Nanobody variants against a methylated-DNA--[protein]-cysteine S-methyltransferase

The target was the methylated-DNA--[protein]-cysteine S-methyltransferase of Candidatus Woesearchaeota, possibly a single domain of it.

Target sequence: MRLDERVWAFVSKVPEGKVTTYGEIAKALGTKAFRAIGGALSRNPTPIVVPCHRVVKSNGGIGGFFGKKRLISKKRELLEKEGIRFKERSDGLYVDDFKRMLFRF

Starting nanobody, numbered sequentially along the chain: EVQLVESGGGLVQTGGSLRLSCTASGSSSNTRIKGWYRQVPGTQYELVAGINSRDVEYYEDSVKGRFTISRDNAKNTLYLQMNSLKPEDTGMYYCAGLNGRTIKVSWGQGTQVTVSS

Predicted structure:
């Protein structure tokens, strides 16, 4: 099975109202290839169905969406509609109550 | 295995309306149909609209205000009401869903939408 499909399968396990991180996916795959995971997420052909918007940075920062920072407002919208709250800091948006909202595989 | 079947496509004039339907059949209780996608030949698939488990709707910017996604859970059917259609909406329309047990995405075979000027 290709790396992309493995990444998408793990991401699909993350429930509404939770987030995961690139690091949690890497741990589940037994790899340290964060760039490859980010690439796989940006190639997701079925956003919403495969919920790549639920993948955030390890520090709780929202991160990009499909590898594009301009889509961060769409990612925020998707997550907020699922019950995730954000706090604004000088360097970006962070998942509020991140440790409780984090899904581990 | 789950089969997703789209219907409701066709040829329509600019400004017209179509309603697409997508029904899951077979042993489909674990498959949640969540999204509509479209493709013009030679291009990538584009998300058109999605809906989550709480009936919260998502739309691509180019279709906001013209298209409405909805579903009927009793019939395991997803709908896309398309109003004020434009030639740019021409393409093959697909629905997709996720089997919650197997974590496998299922696609339909597609239904063609053609909008004439």
């Amino acid at each position: 099975m290709r790396l992309d499909e493995r990444v998408w399968a793990f991401v699909s396990k993350v429930p509404e109202g939770k987030v995961t991180t690139y690091g949690e996916i890497a741990k589940a795959l037994g790899t340290k290839a964060f760039r490859a995971i980010g690439g796989a997420l940006s190639r997701n052909p079925t956003p919403i169905v495969v919920p790549c918007h639920r993948v955030v940075k390890s520090n709780g920062g929202i991160g990009g969406f499909f590898g594009k920072k301009r889509l961060i407002s769409k990612k925020r919208e998707l997550l907020e509609k699922e019950g995730i709250r954000f706090k604004e800091r000088s360097d970006g948006l962070y998942v509020d109550d991140f440790k409780r909202m984090l899904f581990r595989f | 295995e789950v089969q997703l079947v789209e219907s409701g496509g066709g040829l329509v004039q600019t400004g017209g309306s179509l309603r697409l339907s997508c029904t899951a059949s077979g042993s489909s209780s674990n498959t949640r149909i969540k999204g509509w996608y479209r493709q013009v030949p030679g291009t990538q698939y584009e998300l058109v609209a999605g809906i989550n488990s709480r009936d919260v709707e998502y739309y691509e910017d180019s279709v906001k205000g013209r298209f409405t996604i909805s579903r009927d859970n009793a019939k395991n059917t997803l709908y896309l009401q398309m109003n004020s259609l434009k030639p740019e909406d021409t393409g093959m329309y697909y629905c997709a869903g996720l089997n919650g047990r197997t974590i496998k995405v299922s696609w339909g075979q597609g239904t063609q939408v053609t909008v004439s000027s």

All structures and changes in binding described here were predicted, not measured.

Variant 1. For T to L at position 31, K to M at position 34 and I to D at position 103, the predicted verdict on binding was neutral. In the binder's CDR1, position 31 stayed off the target and position 34 only grazed it. In CDR3, I103 had rested against target A9 and S12, whereas D103 kept A9 and formed a salt bridge with K13. The new charge pair may have merely offset the lost packing. The starting design was kept.

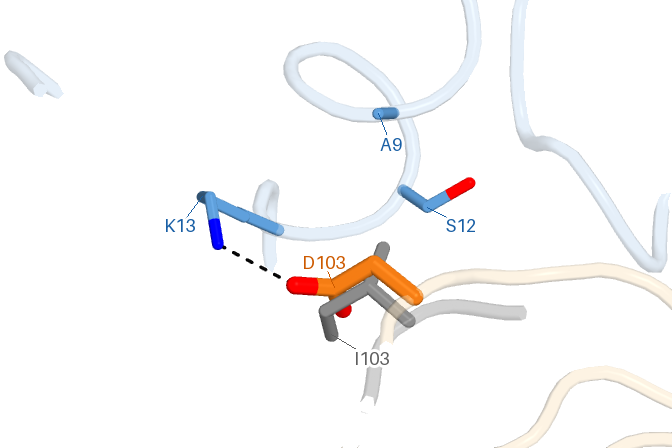
I to D at position 103 near target A9, S12 and K13, with the old side chain gray, the new one orange and target residues blue. Dashes in these pictures mark polar contacts in a single prediction; the text counts only contacts that most of the models share.

Variant 2. Y to D at position 58 was expected to weaken binding. This CDR2 tyrosine had lain against target I48, L78 and K81. Aspartate kept L78 and formed salt bridges with K74 and K81, but lost I48 and sat near the negative E77. Repulsion and the cost of placing a charge in a partly hydrophobic site probably outweighed the salt bridges. The mutation was dropped.

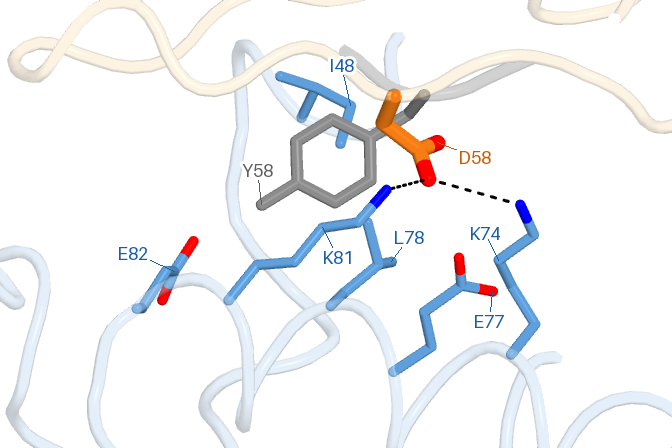
Y to D at position 58, with target I48, K74, E77, L78 and K81.

Variant 3. With R to K at position 32 and I to D at position 103, the binder was predicted to bind about as before. Neither residue at CDR1 position 32 made lasting contact. D103 again exchanged packing on target S12 for a salt bridge with K13, apparently an even trade. Neither mutation was kept.

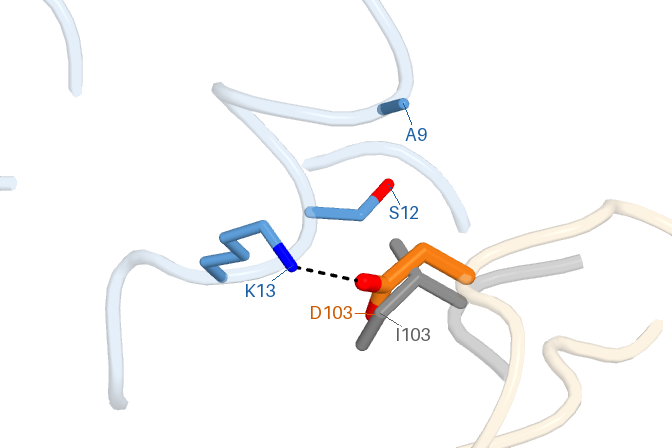
I to D at position 103, with target A9, S12 and K13.

Variant 4. G to N at position 97 and L to F at position 98 in the binder were expected to lower affinity sharply. In CDR3, G97 had skimmed target V49 and L98 had rested on S12. The variant could not be placed reliably on the target, so there were no new contacts to explain the loss. Both mutations were discarded.

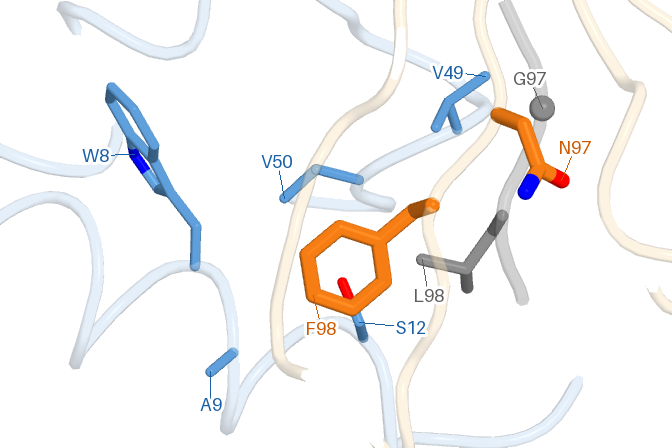
L to F at position 98 and G to N at position 97, with target A9, S12 and V49.

Variant 5. Under Y to P at position 58 and Y to T at position 59, predicted affinity fell steeply. Binder Y58 had covered target I48, L78 and K81, while the backbone of Y59 had hydrogen-bonded to K74. No dependable bound structure emerged. Proline might have distorted this stretch of CDR2, but its effect was not isolated. The starting design remained the best so far.

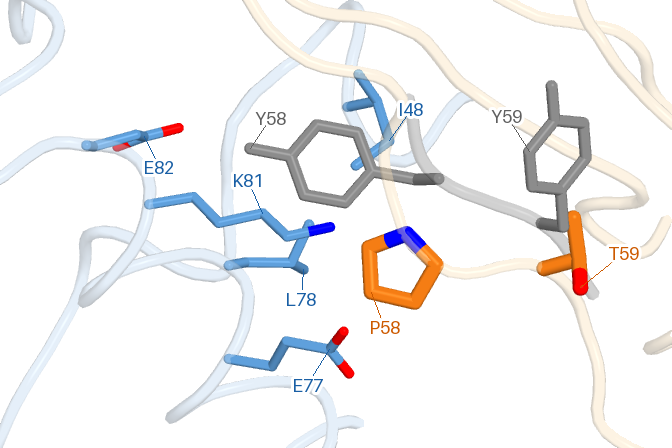
Y to P at position 58 and Y to T at position 59, with target I48, L78 and K81.

Variant 6. R to K at position 32 had essentially no effect on predicted binding. The mutation preserved the positive charge, and neither side chain engaged the target steadily, which fitted the result. It was not kept.

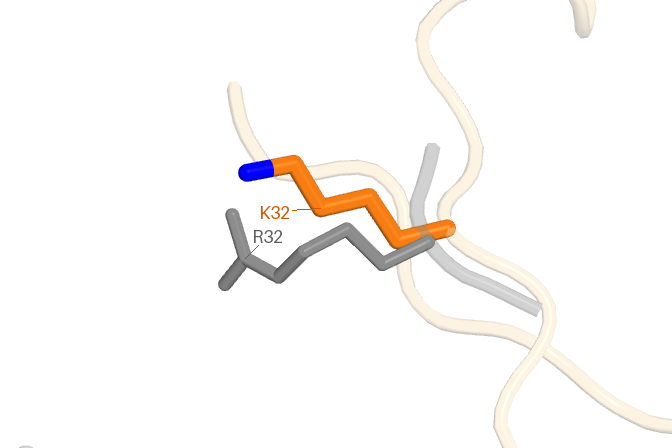
R to K at position 32, with no target residue close enough to be drawn.

Variant 7. For N to T at position 52 and G to R at position 100, the predicted verdict was favorable. In CDR2, N52 had only packed against target E16, and the hydroxyl-bearing T52 added a hydrogen bond to it. Binder R54 also gained packing and a backbone hydrogen bond there, although S53 lost a hydrogen bond, and binder K64 paired with target E77. Position 100 in CDR3 stayed off the target. A closer fit around E16 was a plausible cause, though neither mutation was tested alone. Both were carried forward.

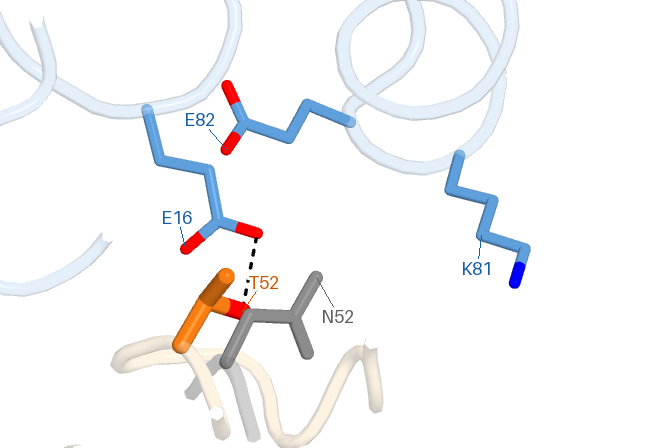
N to T at position 52, with target E16, K81 and E82.

Variant 8. T to V at position 52, Y to H at position 58 and I to K at position 103 were expected to weaken binding. Valine, lacking a hydroxyl, left target E16 for I48 and E82, and binder R54 also lost contacts with E16. H58 touched only L78, giving up the tyrosine's wider packing and its hydrogen bonds to L78 and E82. K103 reached beyond target A9 to S12 and the like-charged K13. Any of these could have contributed, and none was kept.

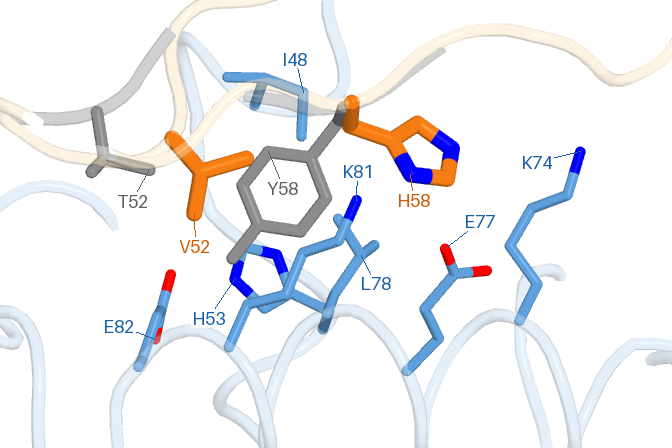
Y to H at position 58 and T to V at position 52, with target I48, L78, K81 and E82.

Variant 9. With R to K at position 32, I to G at position 33 and I to D at position 103, the binder was predicted to bind more readily. K32, previously an unengaged arginine, hydrogen-bonded to the backbone of target S12. G33 came within grazing distance of I48 and V49, and D103 added the K13 salt bridge to its packing on A9. Binder L98 and V105 gained packing on target V49 and T46, respectively, and S53 regained its hydrogen bond to E16. The mutations at 32 and 103 had been neutral in variant 3, suggesting that removing the side chain at 33 let the loops settle, but the background had also changed. This became the best design so far.

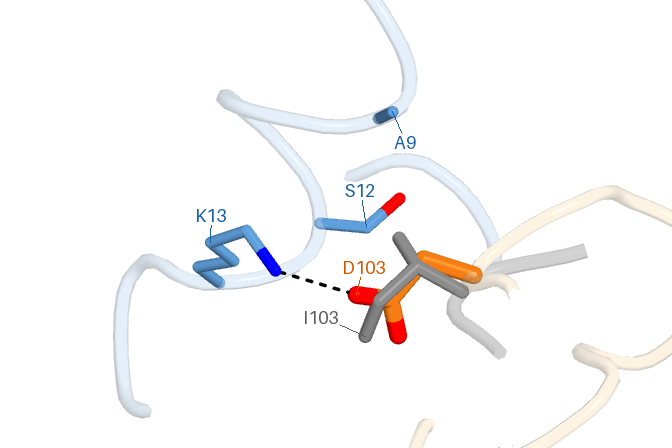
I to D at position 103, with target A9, S12 and K13.

Variant 10. G to R at position 33 and K to E at position 104 in the binder were expected to lower affinity. R33 packed against target I48 and V49 and hydrogen-bonded to the backbones of S12 and V49, but came close to the positive R54 of the target. Binder K32 lost its bond to S12, and S53 its bonds to E16. CDR3 position 104 only brushed target M1 either way. The arginine's bulk and charge may have displaced more useful contacts. Both mutations were dropped.

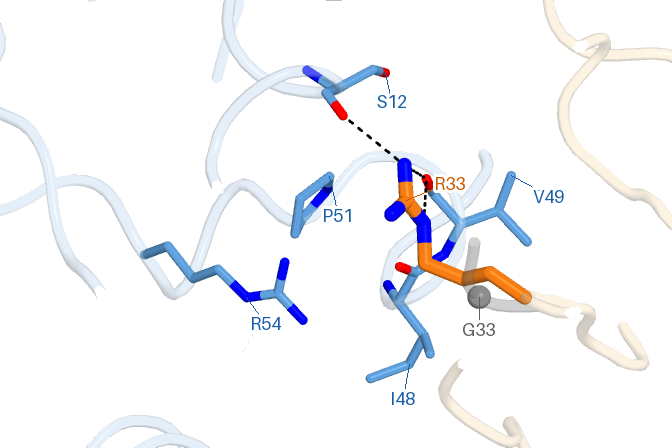
G to R at position 33, with target S12, I48, V49 and R54.

Variant 11. Under T to H at position 52, A to M at position 96 and V to H at position 105, predicted affinity dropped sharply. Binder T52 had bonded to target E16, while A96 had skimmed T46 and V49 and V105 had packed on them. All the replacements were larger, so crowding was possible, but the model gave no trustworthy complex to confirm it. None was kept.

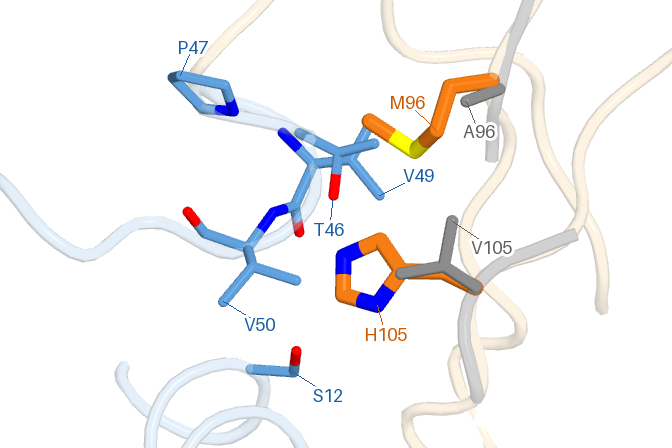
V to H at position 105 and A to M at position 96, overlaid on the earlier design's pose, with target T46, P47 and V49.

Variant 12. E to T at position 57 left predicted binding about the same. Both residues at this CDR2 position only grazed target K81, so the negative charge had probably contributed little. E57 was retained.

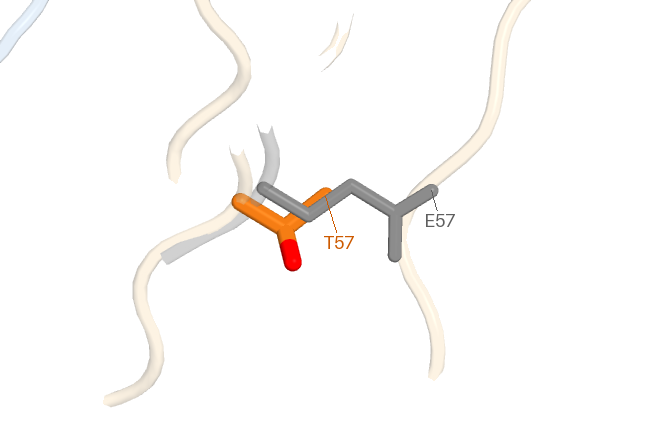
E to T at position 57, with no target residue close enough to be drawn.

Variant 13. For G to S at position 33, G to E at position 97 and V to P at position 105, the predicted verdict was neutral. The small S33 packed on target I48, and E97 skimmed V49 much as glycine had. P105 exchanged the valine's contacts with T46 and V49 for V50. The tolerance of glutamate argued against a strict need for glycine at 97. The best design so far was unchanged.

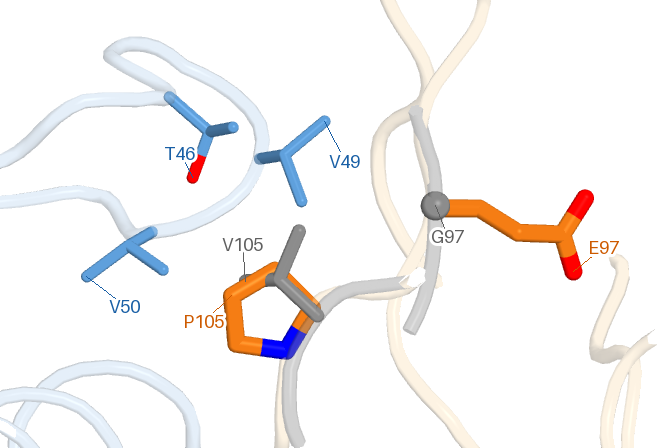
V to P at position 105 and G to E at position 97, with target T46, V49 and V50.

Variant 14. Y to A at position 58 was expected to improve binding. The tyrosine had by now packed only on target I48 and L78, and alanine kept just I48. The contacts alone did not explain the gain. A small nonpolar residue may have relieved crowding without introducing a charge, as aspartate had done. A58 was carried forward.

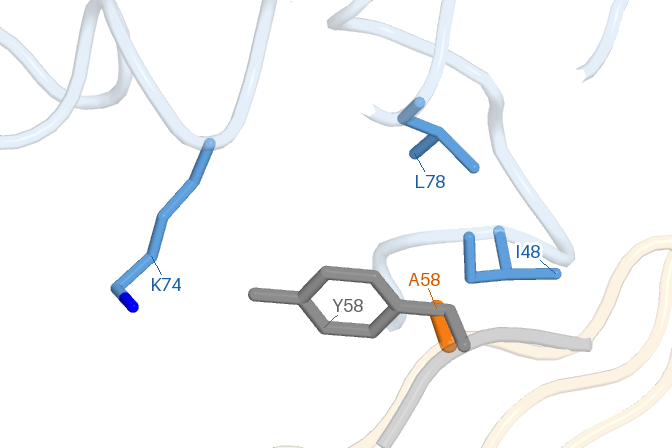
Y to A at position 58, with target I48, K74 and L78.

Variant 15. With L to F at position 98 and D to G at position 103, the binder was predicted to bind less readily. F98 kept the leucine's contact with target S12 but moved from V49 to A9. G103 lost both the packing on A9 and the salt bridge with K13. Either change could have loosened CDR3, and a salt bridge gained between binder K64 and target E77 evidently did not compensate. Both mutations were dropped.

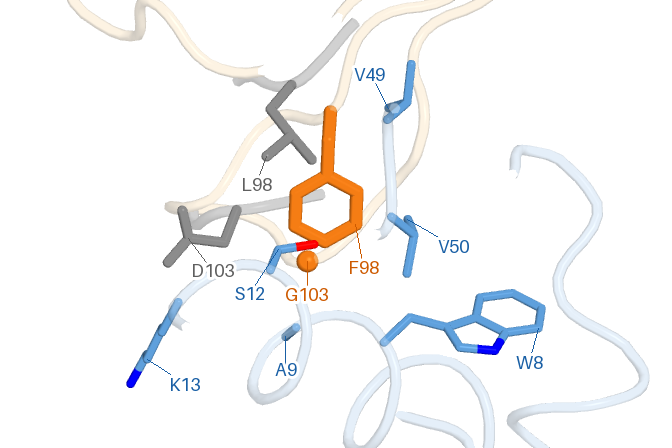
L to F at position 98 and D to G at position 103, with target A9, S12, K13 and V49.

Variant 16. G to D at position 35, S to R at position 53 and L to T at position 98 in the binder were expected to lower affinity greatly. G35 in CDR1 had lain just beside target V49, S53 had hydrogen-bonded to E16, and L98 had packed on S12 and V49. No reliable binding arrangement was found. Added polarity beside V49 or bulk beside E16 might have been responsible. None of the mutations was kept.

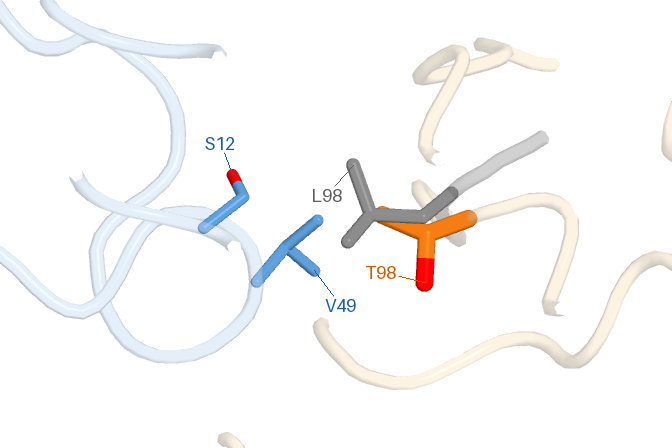
L to T at position 98, overlaid on the earlier design's pose, with target S12 and V49.

Variant 17. Under G to L at position 50, T to N at position 52 and R to K at position 54, predicted affinity went far down. In CDR2, G50 had grazed target I48, while T52 and R54 had both packed on and hydrogen-bonded to E16. The variant's placement was too uncertain to show new contacts. Asparagine at 52 had been tolerated in the starting design, which cast more suspicion on the other mutations, such as leucine crowding I48. All were discarded.

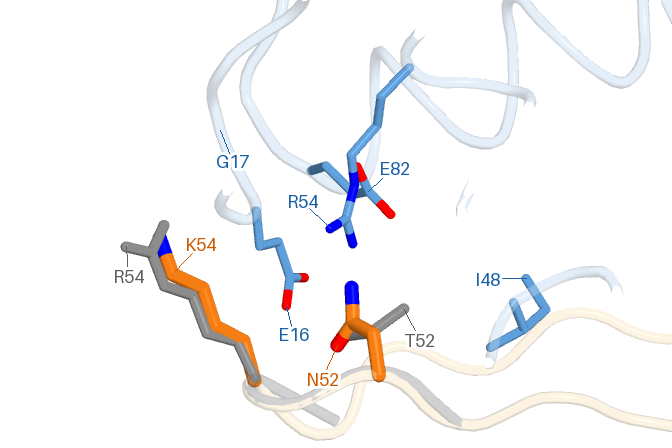
T to N at position 52 and R to K at position 54, overlaid on the earlier design's pose, with target E16, G17 and I48.

Variant 18. A to F at position 58 weakened predicted binding. Alanine had touched only target I48, whereas phenylalanine also reached K74, E77 and L78. As with tyrosine, the wider contact came with a poorer prediction, suggesting that a ring fitted less comfortably here than a methyl group. A58 was retained.

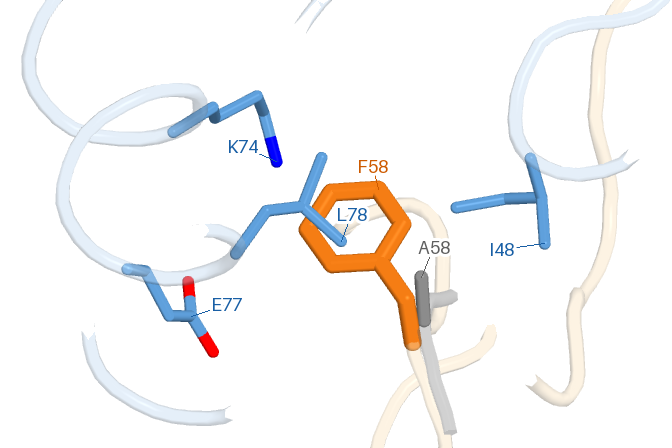
A to F at position 58, with target I48, K74, E77 and L78.

The best design overall was variant 14, predicted to bind far better than the start and with a confidently modelled interface. It carried R to K at position 32, I to G at position 33, N to T at position 52, Y to A at position 58, G to R at position 100 and I to D at position 103.

Final sequence: EVQLVESGGGLVQTGGSLRLSCTASGSSSNTKGKGWYRQVPGTQYELVAGITSRDVEAYEDSVKGRFTISRDNAKNTLYLQMNSLKPEDTGMYYCAGLNRRTDKVSWGQGTQVTVSS

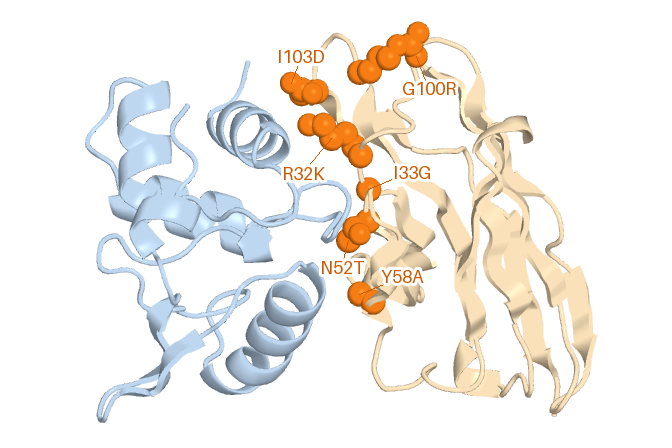
The final complex, with the target pale blue, the binder pale orange and side chains that differ from the start shown as orange spheres.

The predictions favored a binder that surrounded target E16 with hydrogen bonds from T52, S53 and R54, and covered the target loop from P45 to V49 with the nonpolar surfaces of Y37, A58, L98, V105 and W107. Around this center, binder K32 bonded to the backbone of target S12, V56 packed on K81, and the acidic D61 and D103 paired with K74 and K13. The K13 salt bridge appeared in the best design, although variants that added it earlier had shown no gain.

Near target I48 and V49, the predictions favored small, uncharged residues: alanine at binder position 58, and glycine or serine at 33. The clearest things to avoid were aspartate or an aromatic ring at 58. Evidence from combined mutations also argued against arginine at 33, removing the hydroxyl at 52, replacing L98, and enlarging positions 35, 50 or 96. Extra contacts, even salt bridges, did not by themselves mean better predicted binding.